Biochemist: A methionine on one strand of the target lies where both helices of a 90-residue minibinder come to rest. The target is a bacterial DUF3224 domain-containing protein, possibly just one domain of it.

Target sequence: MTMHASGTFEVKMAPQPVQDGIGDPGIGRMALDKQFHGDLDATGKGQMLAAGTDVPGSAGYVALERVSGTLHGRRGTFALQHSGTMTRGAPQLSITVVPDSATGELLGLAGKLAITIADGKHSYDFEYTLPDAS

Starting binder: ENDEGLPPEEQARRRRERDRAHYLRRKKEMLEGLGKAVEEQIRSALAEVAAAKAAGKSKGAMLAILEKARRQIKALIKTDLRVFPIAQYV

A model of the two together, with the target as the first chain:
Amino acid sequence: MTMHASGTFEVKMAPQPVQDGIGDPGIGRMALDKQFHGDLDATGKGQMLAAGTDVPGSAGYVALERVSGTLHGRRGTFALQHSGTMTRGAPQLSITVVPDSATGELLGLAGKLAITIADGKHSYDFEYTLPDAS
Amino acid sequence: ENDEGLPPEEQARRRRERDRAHYLRRKKEMLEGLGKAVEEQIRSALAEVAAAKAAGKSKGAMLAILEKARRQIKALIKTDLRVFPIAQYV
């Protein structure tokens, strides 16, 4: 049975120092801290890699973050993975639960998360399933 | 929303104003974070130069450390500014 959790979140990003000698320093690395509010009451901590282009508004990113707290009152942790592109300003994102990453009362969690930026805030809609959660 | 009761065009204008303010606040926060990352890169490079000097390394070796840091800082700034629009969605 598919369930929906919604709310808002704040995110802080910190660019990371460029590491010498290995990799492409032109690929951005950022640490992420999030605070989720609402049906998901949790913190997120993660890492992001991003590639920009010479075309304004065209770029791509990937990210991984570990979420810790409660989802509709169930306590546990899980990881989210992001794949996102922007094409001259138009975003397309895929954010899903890392398979078998959940712990505690969230064991077996699967799902996808959508982000909306509107009315001066970041909002999420997390569509998910749990074993025996019908 | 708290815009209820205003003409539709005024409601839309106020939503755009809030979205713009949110965008600018986020951009300012990201630029502040970028500034701290640049400062850290500079501090790290100066420490590396000091260690090289203490080890008796050449002026050429010390200049190479600084040029590497310069390239890294330039790449960091360029990438951060180019990816900010999509980074808002993380």

Structural biologist: That is target M13. Every structure and binding outcome here is computed rather than measured. Each design mutates the best binder so far, the template.

Biochemist: Binder D19, in helix 1, touches target A118 and hydrogen-bonds to the backbone of target D119 and G120. Tighter or looser binding after D19Y?

Structural biologist: Looser, by prediction. The binder cannot be placed reliably, so the new contacts are unknown. Those hydrogen bonds may outweigh the aspartate's repulsion from target D119.

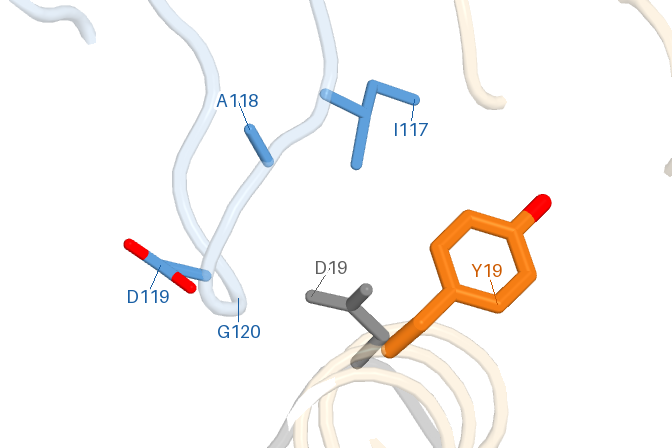
D19Y beside target I117 to G120, with the old side chain gray, the new one orange and target residues blue. In every panel, a dashed line is a polar contact in that particular model; the description keeps to bonds found in a majority of the models.

Biochemist: Binder R15 rests on target D119, and binder V83, in helix 2, on target A50 and A51. Do R15T and V83I leave affinity intact?

Structural biologist: Yes, predicted affinity is about the same, so the template stays. Threonine only grazes target D119, while isoleucine meets target M30 and A50, perhaps trading one nonpolar contact for another.

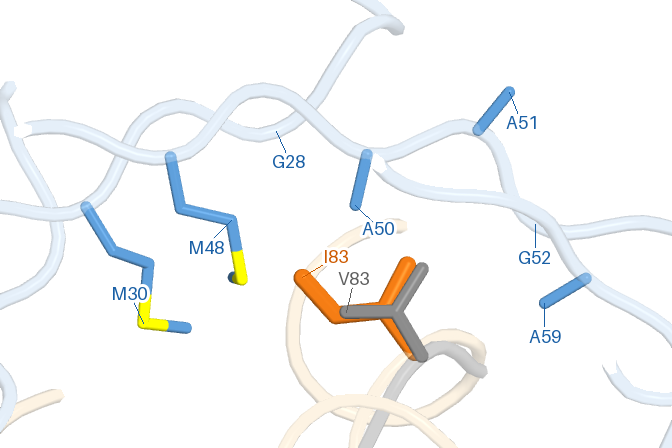
V83I near target M30, A50 and A51.

Biochemist: Binder D19 holds the target's D119 loop, while binder Q41 touches target P17 and bonds to the V18 backbone. Is D19V with Q41I harmful or helpful?

Structural biologist: Harmful, the predictions suggest, with no dependable placement. Neither new side chain can hydrogen-bond, which may matter, though their effects cannot be separated.

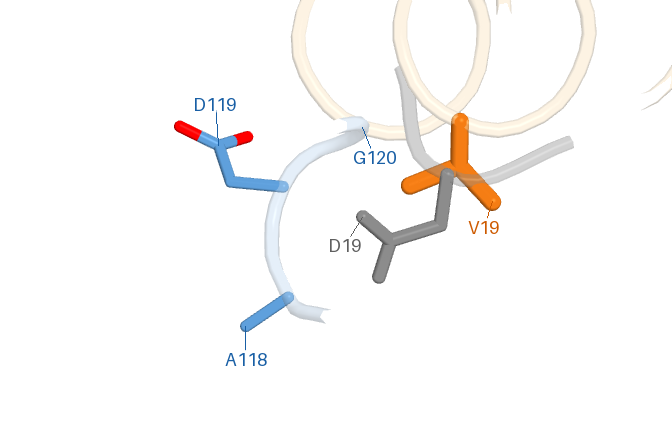
D19V beside target A118, D119 and G120.

Biochemist: Binder E40 lies against target P17. Is the E40P variant a weaker or stronger partner?

Structural biologist: Apparently neither, as modelled. Proline makes no lasting target contact, but binder L34 and F84 pick up target P15 and M13, possibly compensating.

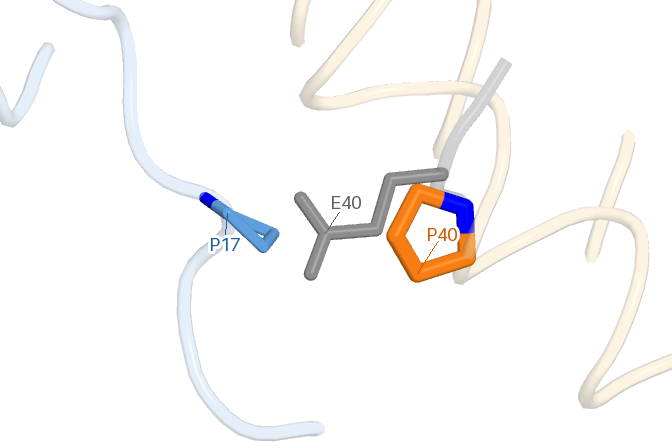
E40P beside target P17.

Biochemist: Binder E29 just brushes target V11, and binder D80 brushes target P15 and M30. Tighter or looser after E29Q and D80N?

Structural biologist: Far tighter in the prediction, and this becomes the template. Binder Q29 lies on target K12 and bonds to the M13 backbone, while binder N80, M30 and L34 settle on target P15. Neutral amides are probably easier to bury here than carboxylates, but neither mutation is tested alone.

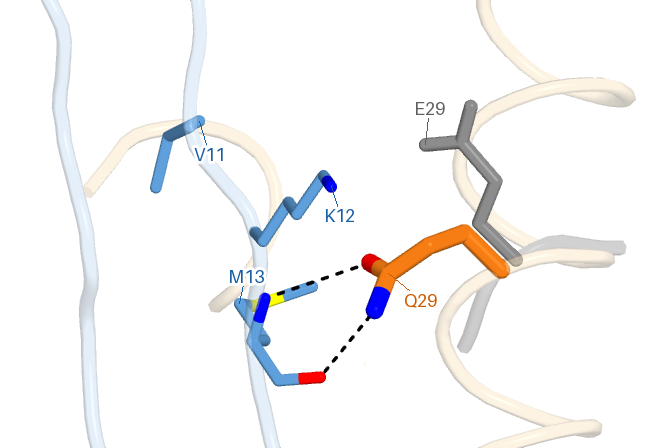
E29Q beside target V11, K12 and M13.

Biochemist: Binder Q41 engages target P17 and V18, and binder I86 covers target A59, Y61 and G84 to M86. Do Q41A and I86S leave affinity intact?

Structural biologist: No, predicted affinity drops sharply. Alanine loses its contacts, including the backbone hydrogen bond, and serine keeps only target M86. Both side chains may simply be too short.

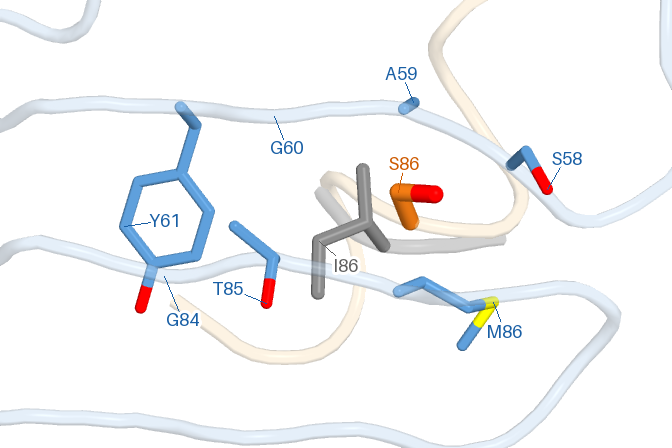
I86S near target A59, Y61 and M86.

Biochemist: On that same patch, is I86N alone harmful or helpful?

Structural biologist: Neither, by prediction. Asparagine keeps much of the packing and bonds to the backbone of target G60 and Y61, which plausibly offsets the lost nonpolar surface. The template keeps isoleucine.

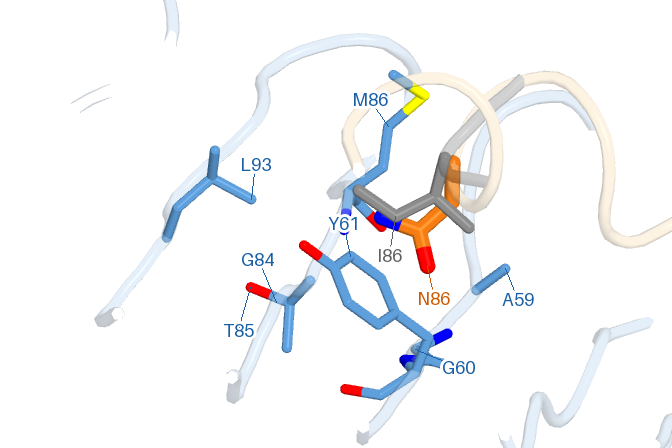
I86N near target A59, G60, Y61 and M86.

Biochemist: Binder Q41 bonds to the backbone of target V18, and binder T79 to that of target G26. Do Q41N and T79V make a weaker or stronger partner?

Structural biologist: Stronger, it appears from the models, and both carry forward. Asparagine preserves glutamine's packing and hydrogen bond, while valine sits against target G26 and G28. Glycines leave a flat surface that may suit a nonpolar group, although the gain belongs to the pair.

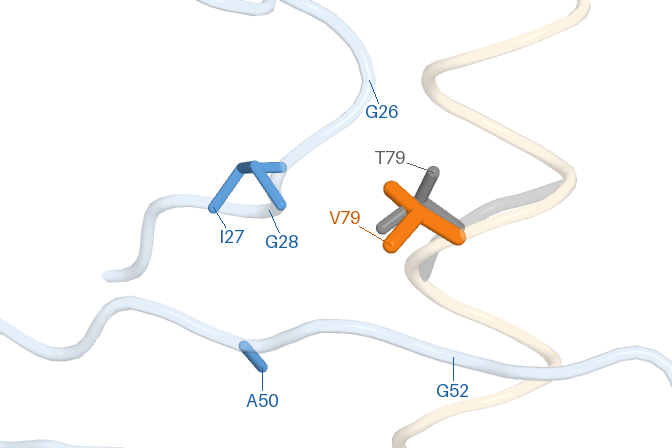
T79V near target G26, I27 and G28.

Biochemist: Binder E48 sits near the like-charged target D20. Tighter or looser after E48K?

Structural biologist: Neither, really, as computed. Lysine forms a salt bridge with target D20, but water may screen such a pairing enough that it adds little.

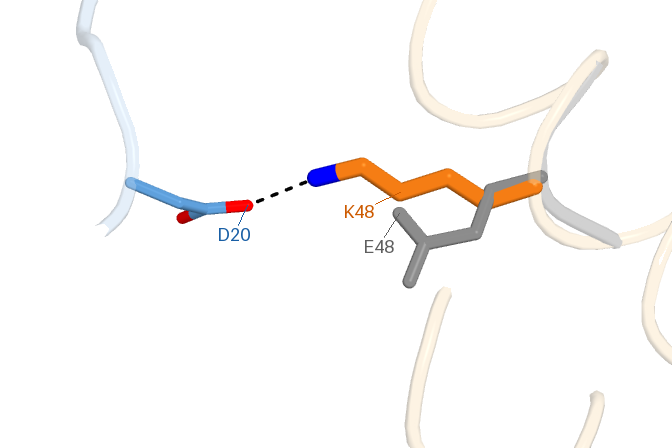
E48K beside target D20.

Biochemist: Binder L34 leans on target P15. Does L34N leave affinity intact?

Structural biologist: No, expected affinity drops. Asparagine hardly reaches that proline, binder N80 loses it too, and binder Q29 lets go of target K12 and M13. Leucine probably steadies the whole cluster.

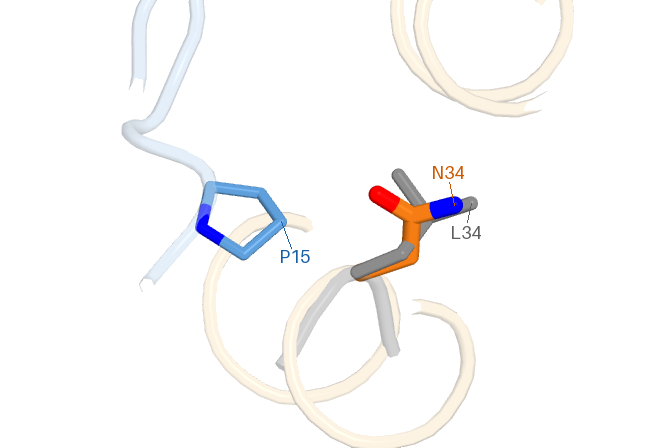
L34N beside target P15.

Biochemist: Binder G33 skims target P15, and binder Y89 lies across target M86, P91, L93 and I117. Is G33N with Y89R harmful or helpful?

Structural biologist: Neither, the models suggest. Asparagine touches target A14 and bonds to the M13 backbone, while binder Q29 loses its bond there, possibly an even exchange. Arginine retains target P91 and I117.

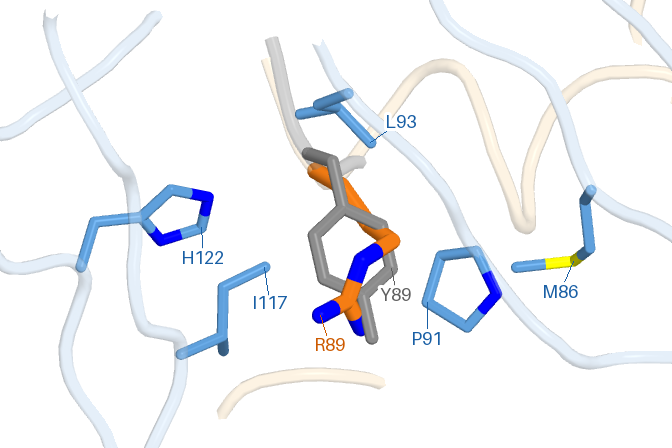
Y89R near target M86, P91, L93 and I117.

Biochemist: Binder L76 touches target V18, while binder R82 bonds to the target T53 backbone and pairs with target D54. Do L76F and R82A make a weaker or stronger partner?

Structural biologist: Much weaker, by prediction. Phenylalanine adds target P15 and Q16, but alanine forfeits the salt bridge and hydrogen bond. That loss is a plausible cause, though crowding by the ring cannot be excluded.

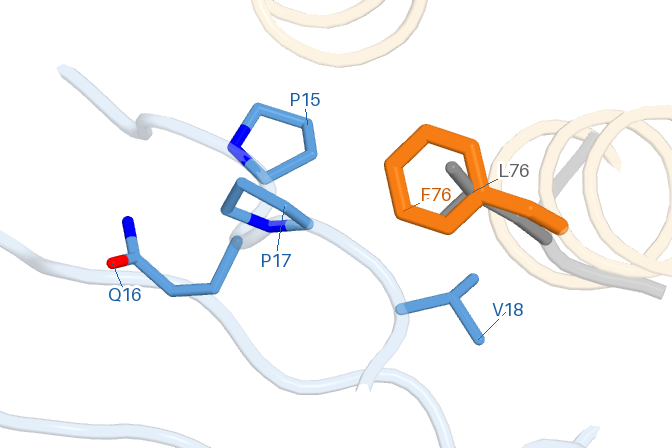
L76F beside target P15 to V18.

Biochemist: Back to binder Y89 on its nonpolar patch. Tighter or looser after Y89H alone?

Structural biologist: Neither, really, in the prediction. Histidine gives up target M86 but keeps P91, L93 and I117, so a smaller ring seems sufficient. Tyrosine stays in the template.

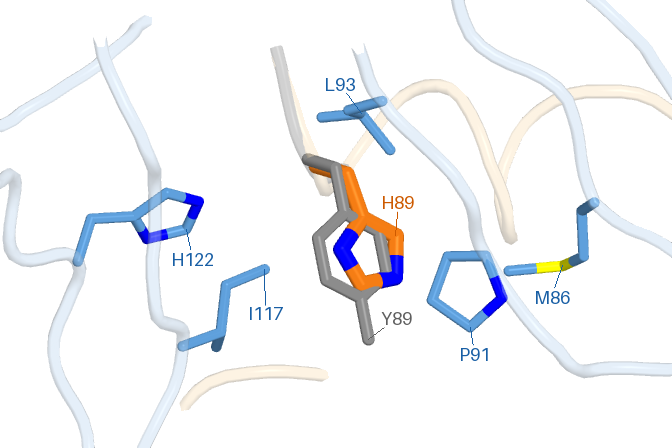
Y89H near target M86, P91, L93 and I117.

Biochemist: Binder R18 forms a salt bridge with target D119, and binder A87 nestles among target M13, M30 and M48. Do R18T and A87L leave affinity intact?

Structural biologist: No, computed affinity falls. Threonine touches target D119 without the charge pairing, and leucine meets the same methionines, while binder F84 loses target M13. The missing bridge, the added bulk or both could be responsible.

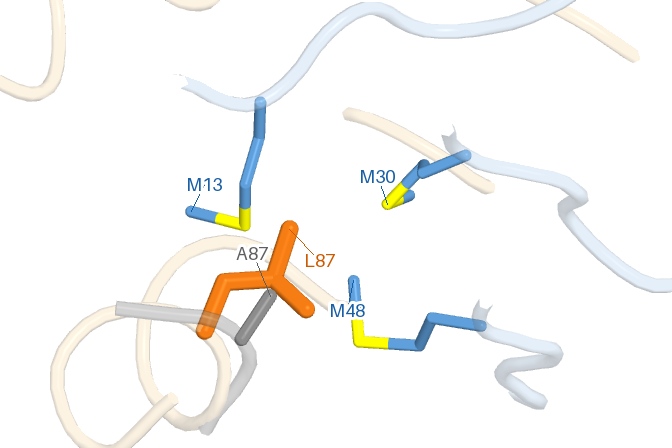
A87L among target M13, M30 and M48.

Biochemist: Binder V83 still covers target A50 and A51. Is V83A harmful or helpful?

Structural biologist: Neither, apparently, in the models. Alanine scarcely reaches them, but binder V79 gains target A51 and binder I86 gains target G60 and P91, so neighbours may take up the slack.

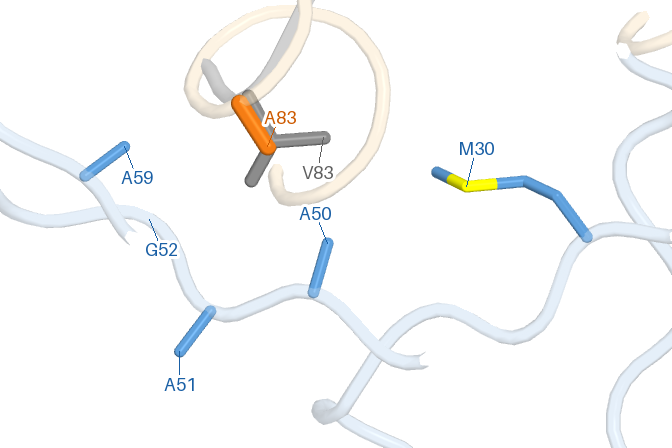
V83A near target A50, A51 and A59.

Biochemist: Binder R26 touches target V11 and H122 and bonds to the V11 backbone. Is the R26L variant a weaker or stronger partner?

Structural biologist: Stronger, by prediction, and it becomes the template. Leucine gives up the hydrogen bond and fits against target V11 and M13. Those greasy side chains likely prefer a hydrocarbon neighbour to a charged one.

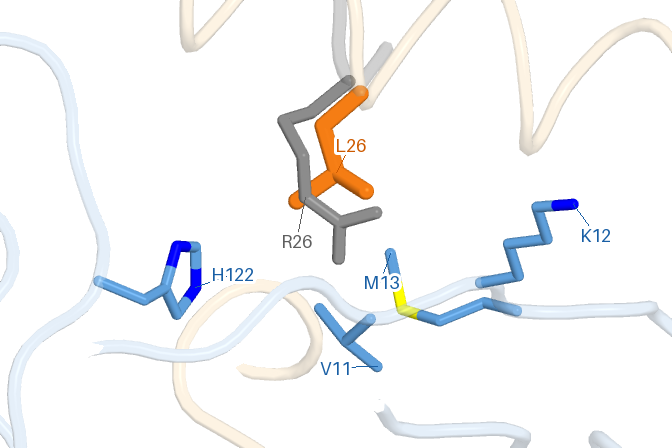
R26L near target V11, M13 and H122.

Biochemist: Binder A37 sits against target Q16 and P17, and binder L76 against target V18. Tighter or looser after A37V and L76I?

Structural biologist: Looser, as modelled. Both keep their partners, but binder E40 and N41 lose target P17, and the asparagine's bond to target V18 disappears. Branching close to the backbone at either position may disturb the fit to this loop.

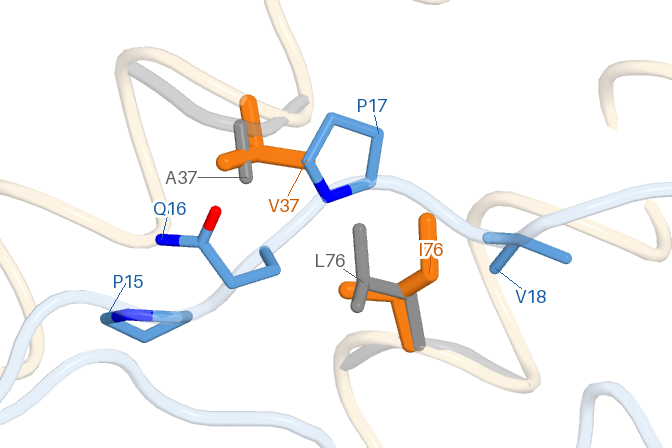
A37V and L76I beside target P15 to V18.

Biochemist: Which design ranks highest overall?

Structural biologist: The one carrying R26L, E29Q, Q41N, T79V and D80N. It is predicted to bind far better than the start, with a confidently modelled interface.

Its sequence: ENDEGLPPEEQARRRRERDRAHYLRLKKQMLEGLGKAVEENIRSALAEVAAAKAAGKSKGAMLAILEKARRQIKALIKVNLRVFPIAQYV

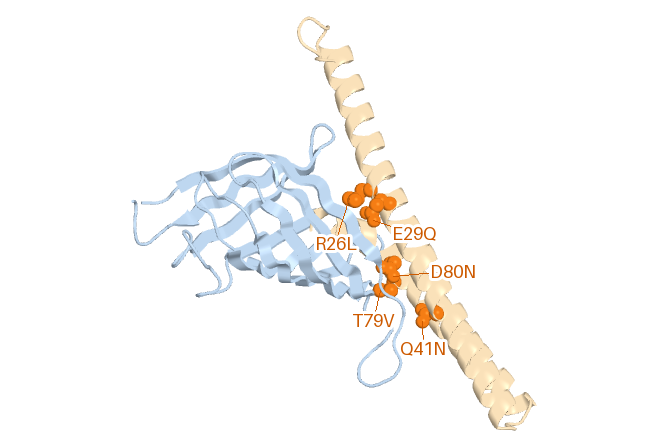
The whole final complex, with the target pale blue, the binder pale orange and side chains that differ from the start as orange spheres.

Biochemist: So what does this target want from a binder?

Structural biologist: The predictions favor nonpolar packing and neutral amides along target V11 to V18. In the binder, that means leucines at 26 and 34, Q29 together with N80, and N41 together with V79, with the amides at 29 and 41 bonding to target backbone. They also favor keeping binder D19 for the target's D119 loop and, on evidence from paired mutations only, binder R18 and R82 opposite target D119 and D54.

Binder position 86 accepts isoleucine or a hydrogen-bonding asparagine, and positions 15, 33, 40, 48, 83 and 89 tolerate the replacements tried. The models argue against tyrosine at 19 and asparagine at 34. With less certainty about individual blame, they also disfavor shrinking 41 and 86 together, enlarging the alanines at 37 and 87, or replacing the leucine at 76.